# Side-chain preferences of a minibinder against dUTPase

A methionine on a helix of dUTPase offers its flexible, nonpolar side chain to an 88-residue minibinder, with a second methionine and several glutamates close by. All structures and binding effects described here come from computation, and none has been measured.

Target sequence: MNWTTLFDRQRKLDERIKEEHQLSGNQFDERLLALLVELGELANETRSFKFWSTKGPSPQDVILEEYVDGIHFLLSLGLALGYERDSFPAGSSYLDATDAFLDVFRKVTNFGLSKTEPMYETLMAAYLELGYTLGINEELMVMAYMAKNEKNHERQNQGY

Starting binder sequence: GARSTLRRFQRRLKGLRKILAALQASPGNHRAEDKVLKEALVELFEAVMDSGYADRPGFRKLRRQVADAIKSFIKLSLRKQAEAAAAQ

A model of the two together, with the target as the first chain:
């Protein structure tokens, strides 16, 4: 895994957005909120918490796309605080997706409060382990991120 | 220069698309071929992004085309995973 490349690709997109929208500051709180919303959207697609429903999870490509949106915000948050790096520690295995989501939600809010580099590292490790729990390995994530990052650049070309 | 680089990348993508189409049409497990195609698509995308020309109009179009090929490969890979799980 080449995390330096992922951070570099995200930096270019973030700088483009900053210039095109004439933003000042780093929009940390907005990015943090977006990540929390994205976690909710991802959980909705997995449907892991819906014990009252017989409907299965969304197709895996839909889940993968939502998962990668979270990667986008995590990379952006790390860049906002200067925490880019070339590797992350291994996370702990989860019993199931609901346990994974609850742990990641807790870690996002804890990271938002502390803003420390160790908390960022722990959050990313937990998010990657959530991915594994959902059947998404790092190689699949990297491929999907690259395709999604190009889509986000296309949206800026079209004035979104 | 930029024109010769663009044509070289376009030729690589054309070849990779042929391999992708062949894998999409072929039933069964192609672990070695899938891995080779995966690595080649990622390498081509990185080469385009690191070329120094990535923001030129011809290269922007190529980036979209490579990204689309990557998305098609992801869908193929996920479809094969689902089929393997159902067959057990």
């Amino acid at each position: 895994m080449n995390w330096t490349t992922l951070f570099d690709r995200q930096r270019k997109l973030d700088e483009r957005i900053k210039e095109e929208h004439q933003l000042s500051g780093n929009q940390f709180d907005e990015r943090l909120l977006a990540l929390l919303v994205e976690l909710g959207e991802l959980a909705n697609e997995t449907r892991s918490f819906k014990f009252w429903s017989t409907k299965g999870p969304s197709p895996q490509d839909v889940i993968l796309e939502e998962y990668v949106d979270g990667i986008h915000f995590l990379l952006s948050l790390g860049l906002a605080l200067g925490y880019e790096r070339d590797s992350f520690p291994a996370g702990s295995s989860y019993l199931d997706a609901t346990d994974a989501f609850l742990d990641v939600f807790r870690k996002v809010t804890n990271f938002g409060l502390s803003k420390t580099e160790p908390m960022y590292e722990t959050l990313m490790a937990a998010y990657l382990e959530l991915g594994y729990t959902l059947g998404i390995n790092e190689e699949l994530m990297v491929m999907a991120y690259m395709a999604k990052n190009e889509k986000n650049h296309e949206r800026q070309n079209q004035g979104y | 220069g930029a024109r010769s680089t663009l044509r070289r990348f376009q030729r690589r993508l054309k070849g990779l698309r042929k391999i992708l189409a062949a894998l999409q049409a072929s039933p069964g497990n192609h672990r070695a071929e899938d891995k080779v195609l995966k690595e080649a698509l990622v390498e081509l995308f990185e080469a385009v992004m690191d070329s120094g020309y990535a923001d030129r109009p011809g290269f922007r179009k190529l980036r979209r085309q490579v990204a689309d090929a990557i998305k098609s490969f992801i869908k193929l890979s996920l479809r094969k995973q689902a089929e393997a799980a159902a067959a057990q």

The binder meets the target with its second and third helices. Binder K38, I70, F73 and I74 surround that methionine, M143, while binder V42, F45 and E46 cover target M146. Each mutant is made from the best design so far and ranked against it.

## 1. I70→V

Binder I70, in helix 3, rests against target M143. Shortening it to valine leaves the ranking about the same, and isoleucine stays. Valine still reaches M143, which suggests that the extra methyl group contributes little.

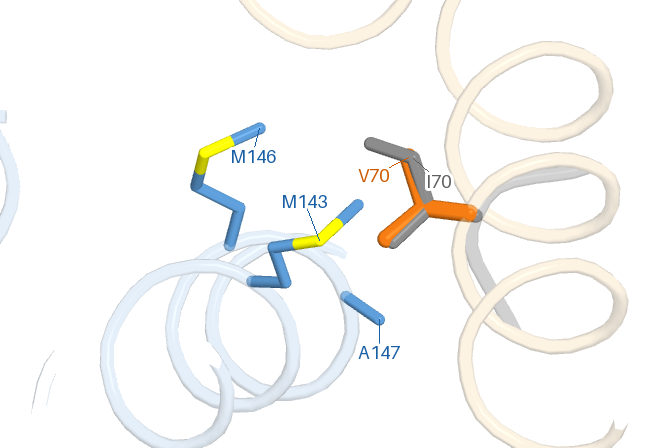
I70→V beside target M143, M146 and A147, with the old side chain in gray, the new one in orange and target residues in blue. In every panel, a dashed line is a polar contact in that particular model; the text goes by what most predictions agree on, which may be fewer bonds.

## 2. R63→H

In helix 3, binder R63 lies against target E150 and forms a salt bridge with it. The histidine mutant ranks lower and is set aside. It yields no reliable model of the complex, so its contacts are unknown, but a shorter, mostly neutral side chain would be expected to lose the charge pairing.

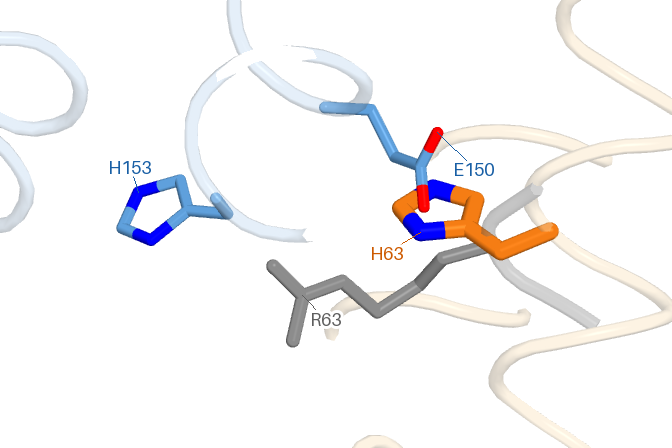
R63→H with target E150 and H153.

## 3. K38→S/F73→L

Binder K38, in helix 2, makes a salt bridge to target E139 and touches M143, which F73 contacts from helix 3. This mutant ranks far higher and becomes the best design so far.

Both smaller residues still touch M143, although the salt bridge is gone. Elsewhere, binder K35, V42 and F45 gain contacts with target E139, V142 and E150, respectively, while binder I74 loses target L140. Less bulk around M143 may let the helices settle more favorably, but neither substitution can be credited separately.

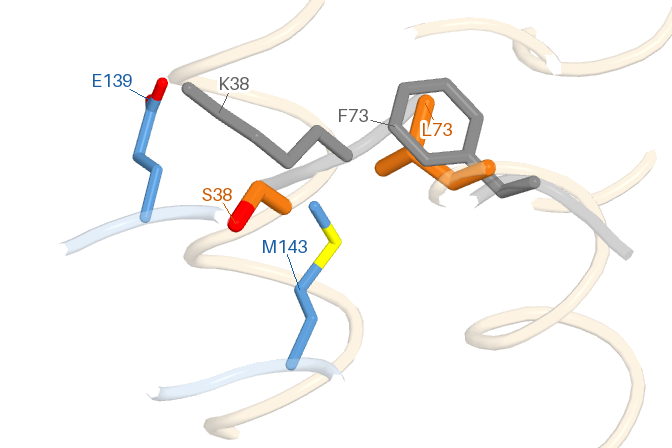
K38→S/F73→L with target E139 and M143.

## 4. F45→Y

The ring of binder F45, in helix 2, lies across target M146 and E150. With tyrosine the design ranks higher, and the substitution is carried forward. The ring keeps both contacts, and the residue now forms hydrogen bonds to target N149 and to the side chain and backbone of E150. The added hydroxyl probably suits this boundary between nonpolar and polar surface.

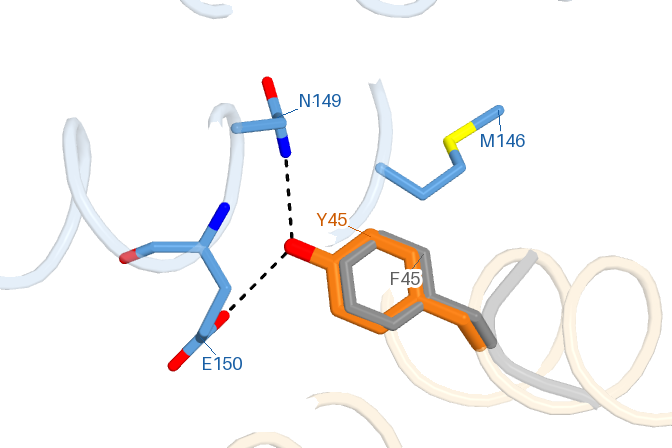
F45→Y with target M146, N149 and E150.

## 5. K35→G

Binder K35, in helix 2, leans on target E139. Glycine ranks about level with it and is not adopted. The contact all but disappears, so it appears to matter little to predicted binding.

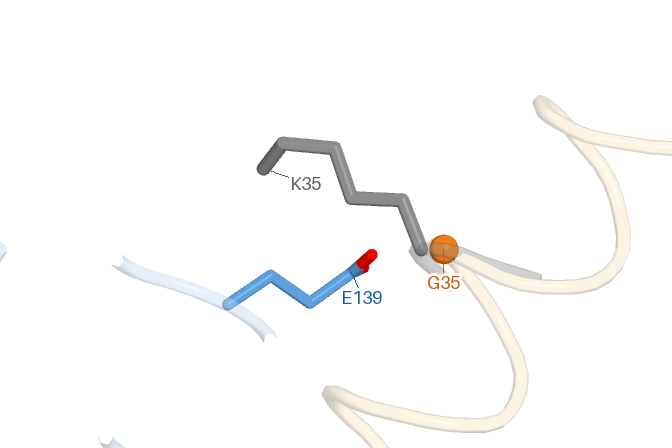
K35→G with target E139.

## 6. R64→K

From helix 3, binder R64 only grazes target E150. The ranking hardly moves with lysine, so arginine remains. Lysine lies against target E154 and forms a salt bridge with it, perhaps too exposed to water to bring a net benefit.

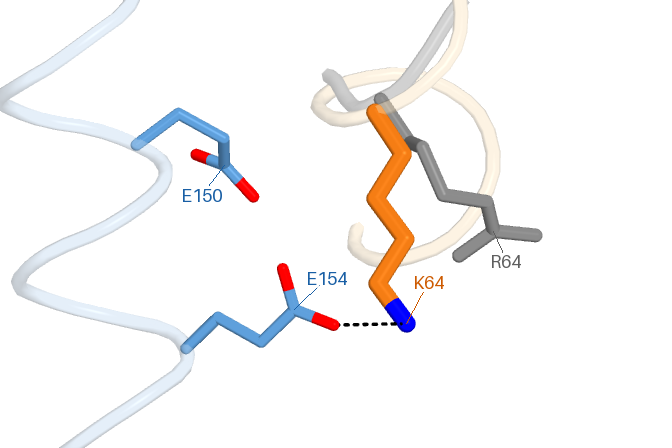
R64→K with target E150 and E154.

## 7. V42→F/R63→H

Binder V42, in helix 2, sits among target V142, M143 and M146, while binder R63 pairs with target E150. The double mutant ranks lower, and neither substitution is kept.

Phenylalanine has the same neighbors as valine, and histidine touches E150 without a salt bridge. Among other shifts, binder Y45 loses its hydrogen bond to the E150 side chain and gains one to the M146 backbone. Since R63→H was unfavorable alone, it may account for the drop, leaving the effect of phenylalanine unresolved.

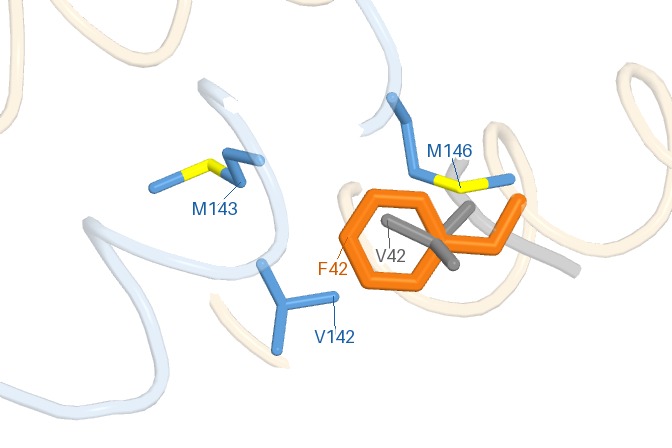
V42→F with target V142, M143 and M146.

## 8. R63→H/L73→M

These helix 3 substitutions replace the arginine paired with target E150 and the leucine resting on target M143. The result ranks lower and is discarded. Methionine maintains the M143 contact, whereas histidine again lacks the salt bridge and binder Y45 switches hydrogen bond partners as before. The lost charge is the likelier cause, although methionine is not tested alone.

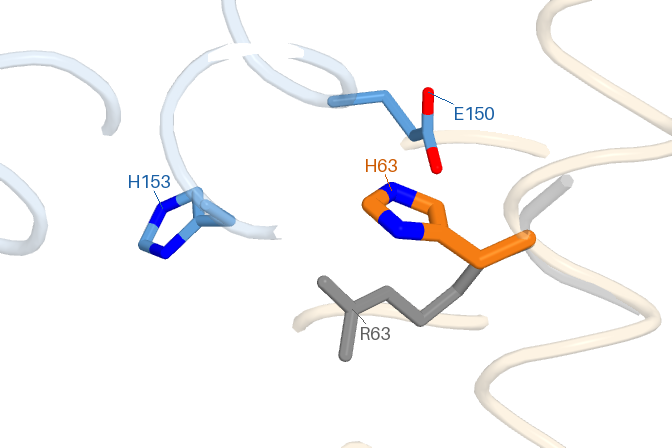
R63→H with target E150 and H153.

## 9. R60→K/L78→I

At one end of helix 3, binder R60 brushes target E150 and N157; farther along, binder L78 contacts target Q60, D61 and L140. The mutant ranks about the same, leaving the best design so far unchanged. Lysine remains marginal, and isoleucine keeps Q60 and D61 but loses L140. Both preserve the chemical character of their positions, which may explain the tolerance.

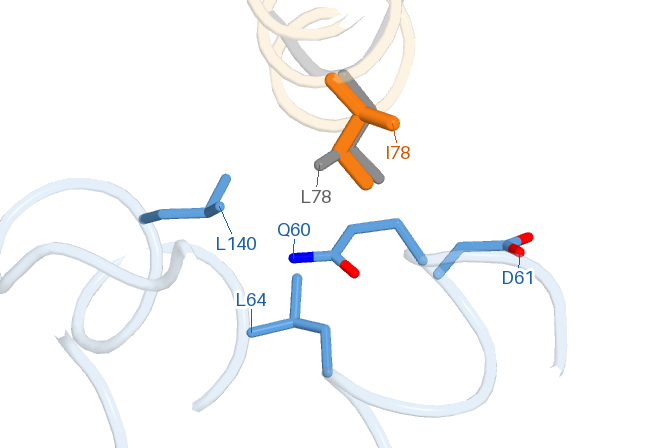
Binder L78→I with target Q60, D61, L64 and L140.

## 10. Y45→F/R63→H

Binder Y45 covers target M146 and forms hydrogen bonds with N149 and E150, the glutamate that binder R63 also engages. Replacing both gives a mutant that ranks far lower and is not retained.

Phenylalanine keeps the ring contacts but none of the hydrogen bonds. Histidine makes a hydrogen bond to E150 in place of the salt bridge. The large drop plausibly reflects combined losses around E150, in line with the single substitutions at each position.

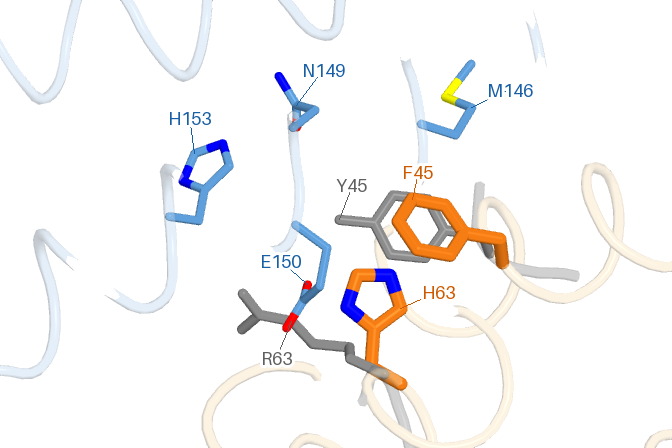
Y45→F/R63→H with target M146, N149, E150 and H153.

## 11. E46→V

Binder E46, in helix 2, touches target T5 and M146 and forms a salt bridge with target R9. Valine ranks higher and joins the best design so far.

It rests against R9 alone, with no charge pairing. Binder D55, in a loop, gains a salt bridge to target R16 and a hydrogen bond to N157. Binder Y45 settles against target N149 while giving up its hydrogen bond to the E150 side chain. A compact residue may permit a small repositioning whose gains outweigh these losses.

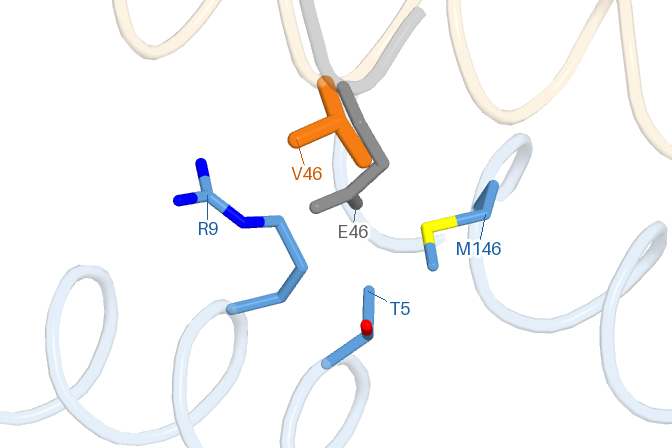
E46→V with target T5, R9 and M146.

## 12. V46→Y/A67→N

Binder V46 contacts target R9, and binder A67, in helix 3, contacts target E150. With both enlarged, the design ranks lower, so valine and alanine stay.

Both new residues also reach target M146, and asparagine adds A147. However, binder V42 loses M146, and binder Y45 parts from target N149 even as it regains its hydrogen bond to the E150 side chain. The added bulk may displace neighboring contacts, though either substitution could be responsible.

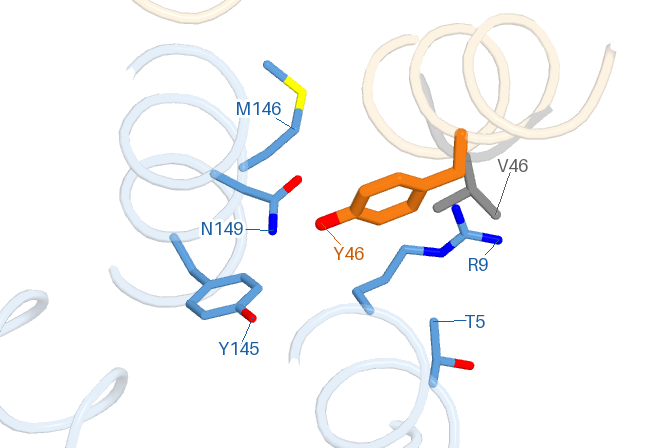
V46→Y with target T5, R9, Y145, M146 and N149.

## 13. I70→L

Leucine replaces the binder isoleucine lying against target M143. The ranking is essentially unchanged, and isoleucine is retained. Leucine holds the same contact, and binder A67 now touches target A147. Together with the valine mutant, this suggests that position 70 accepts several aliphatic shapes.

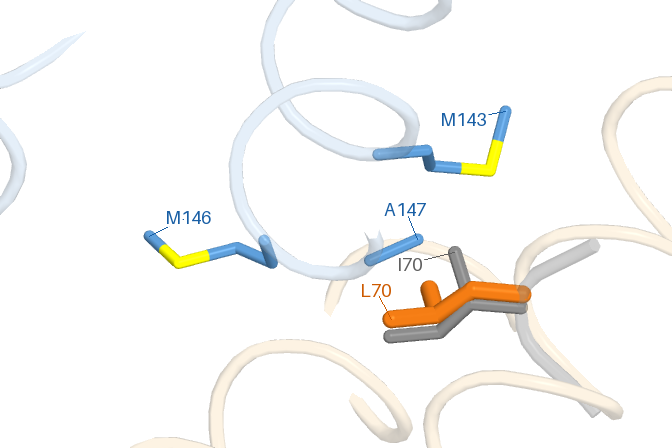
I70→L with target M143, M146 and A147.

## 14. Y45→L/R63→N

Binder Y45 lies over target M146, with hydrogen bonds to N149 and the E150 backbone. Binder R63 now pairs with both target E150 and E154, despite sitting near the positive target R16. The mutant ranks lower and is dropped.

Leucine still touches M146 and E150, and asparagine touches E150, but the hydrogen bonds and salt bridges of both positions vanish, as do those of binder D55. Packing alone apparently cannot replace these polar interactions.

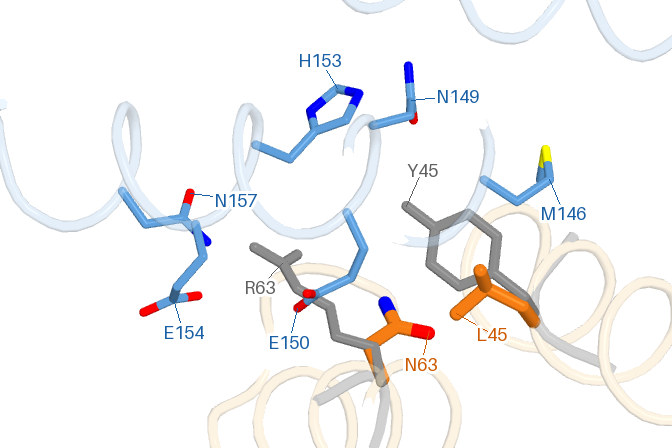
Y45→L/R63→N with target M146, N149, E150, H153, E154 and N157.

## 15. Y45→V/Q81→H

Binder Y45 spans target M146, N149 and E150, whereas binder Q81, in helix 3, only skims target G135, N137 and L140. This pair ranks lower and is not carried forward. Valine reaches only M146, binder R63 loses its salt bridge to target E154, and histidine remains peripheral. The loss of tyrosine is the more probable cause, although the two substitutions are not separated.

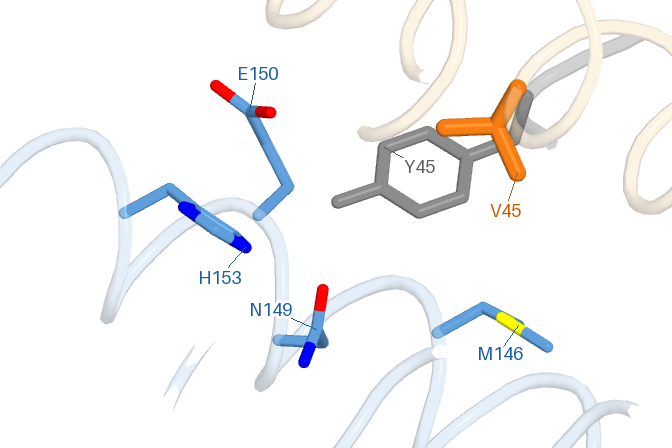
Y45→V with target M146, N149, E150 and H153.

## The final design and what the target favors

The best design overall is mutant 11, which carries K38→S/F45→Y/E46→V/F73→L. It ranks far higher than the start, and its interface is predicted with confidence.

Final binder sequence: GARSTLRRFQRRLKGLRKILAALQASPGNHRAEDKVLSEALVELYVAVMDSGYADRPGFRKLRRQVADAIKSLIKLSLRKQAEAAAAQ

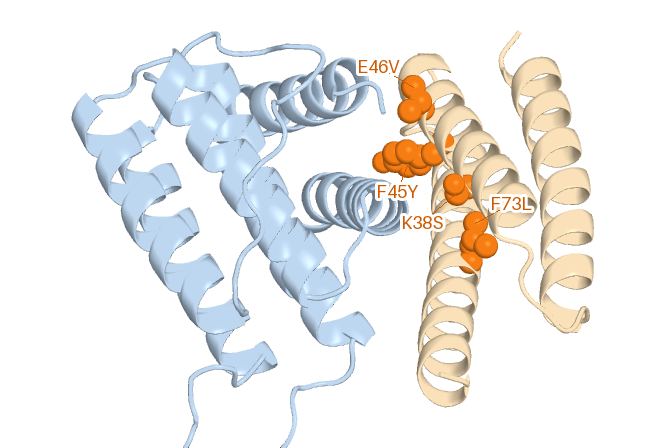
The final complex, with the target in pale blue, the binder in pale orange and side chains that differ from the start as orange spheres.

The predictions favor modestly sized side chains around target M143: binder S38 and L73 as a pair, alongside I74 and an aliphatic residue at 70. Binder V42 extends this nonpolar patch over target V142 and M146. Beside target R9, a compact valine at binder position 46 is preferred to glutamate.

The clearest polar preferences center on target N149 and E150. Binder position 45 favors tyrosine, which combines ring packing with hydrogen bonds, and position 63 favors arginine, with the reach and charge to pair with target E150 and E154. Other salt bridges seem less valuable, since those from binder positions 38 and 46 are lost in higher-ranking mutants and one added at 64 makes no clear difference.

The predictions argue against removing the hydroxyl or ring at binder position 45, placing a shorter, neutral residue at 63, or enlarging 46 and 67 together.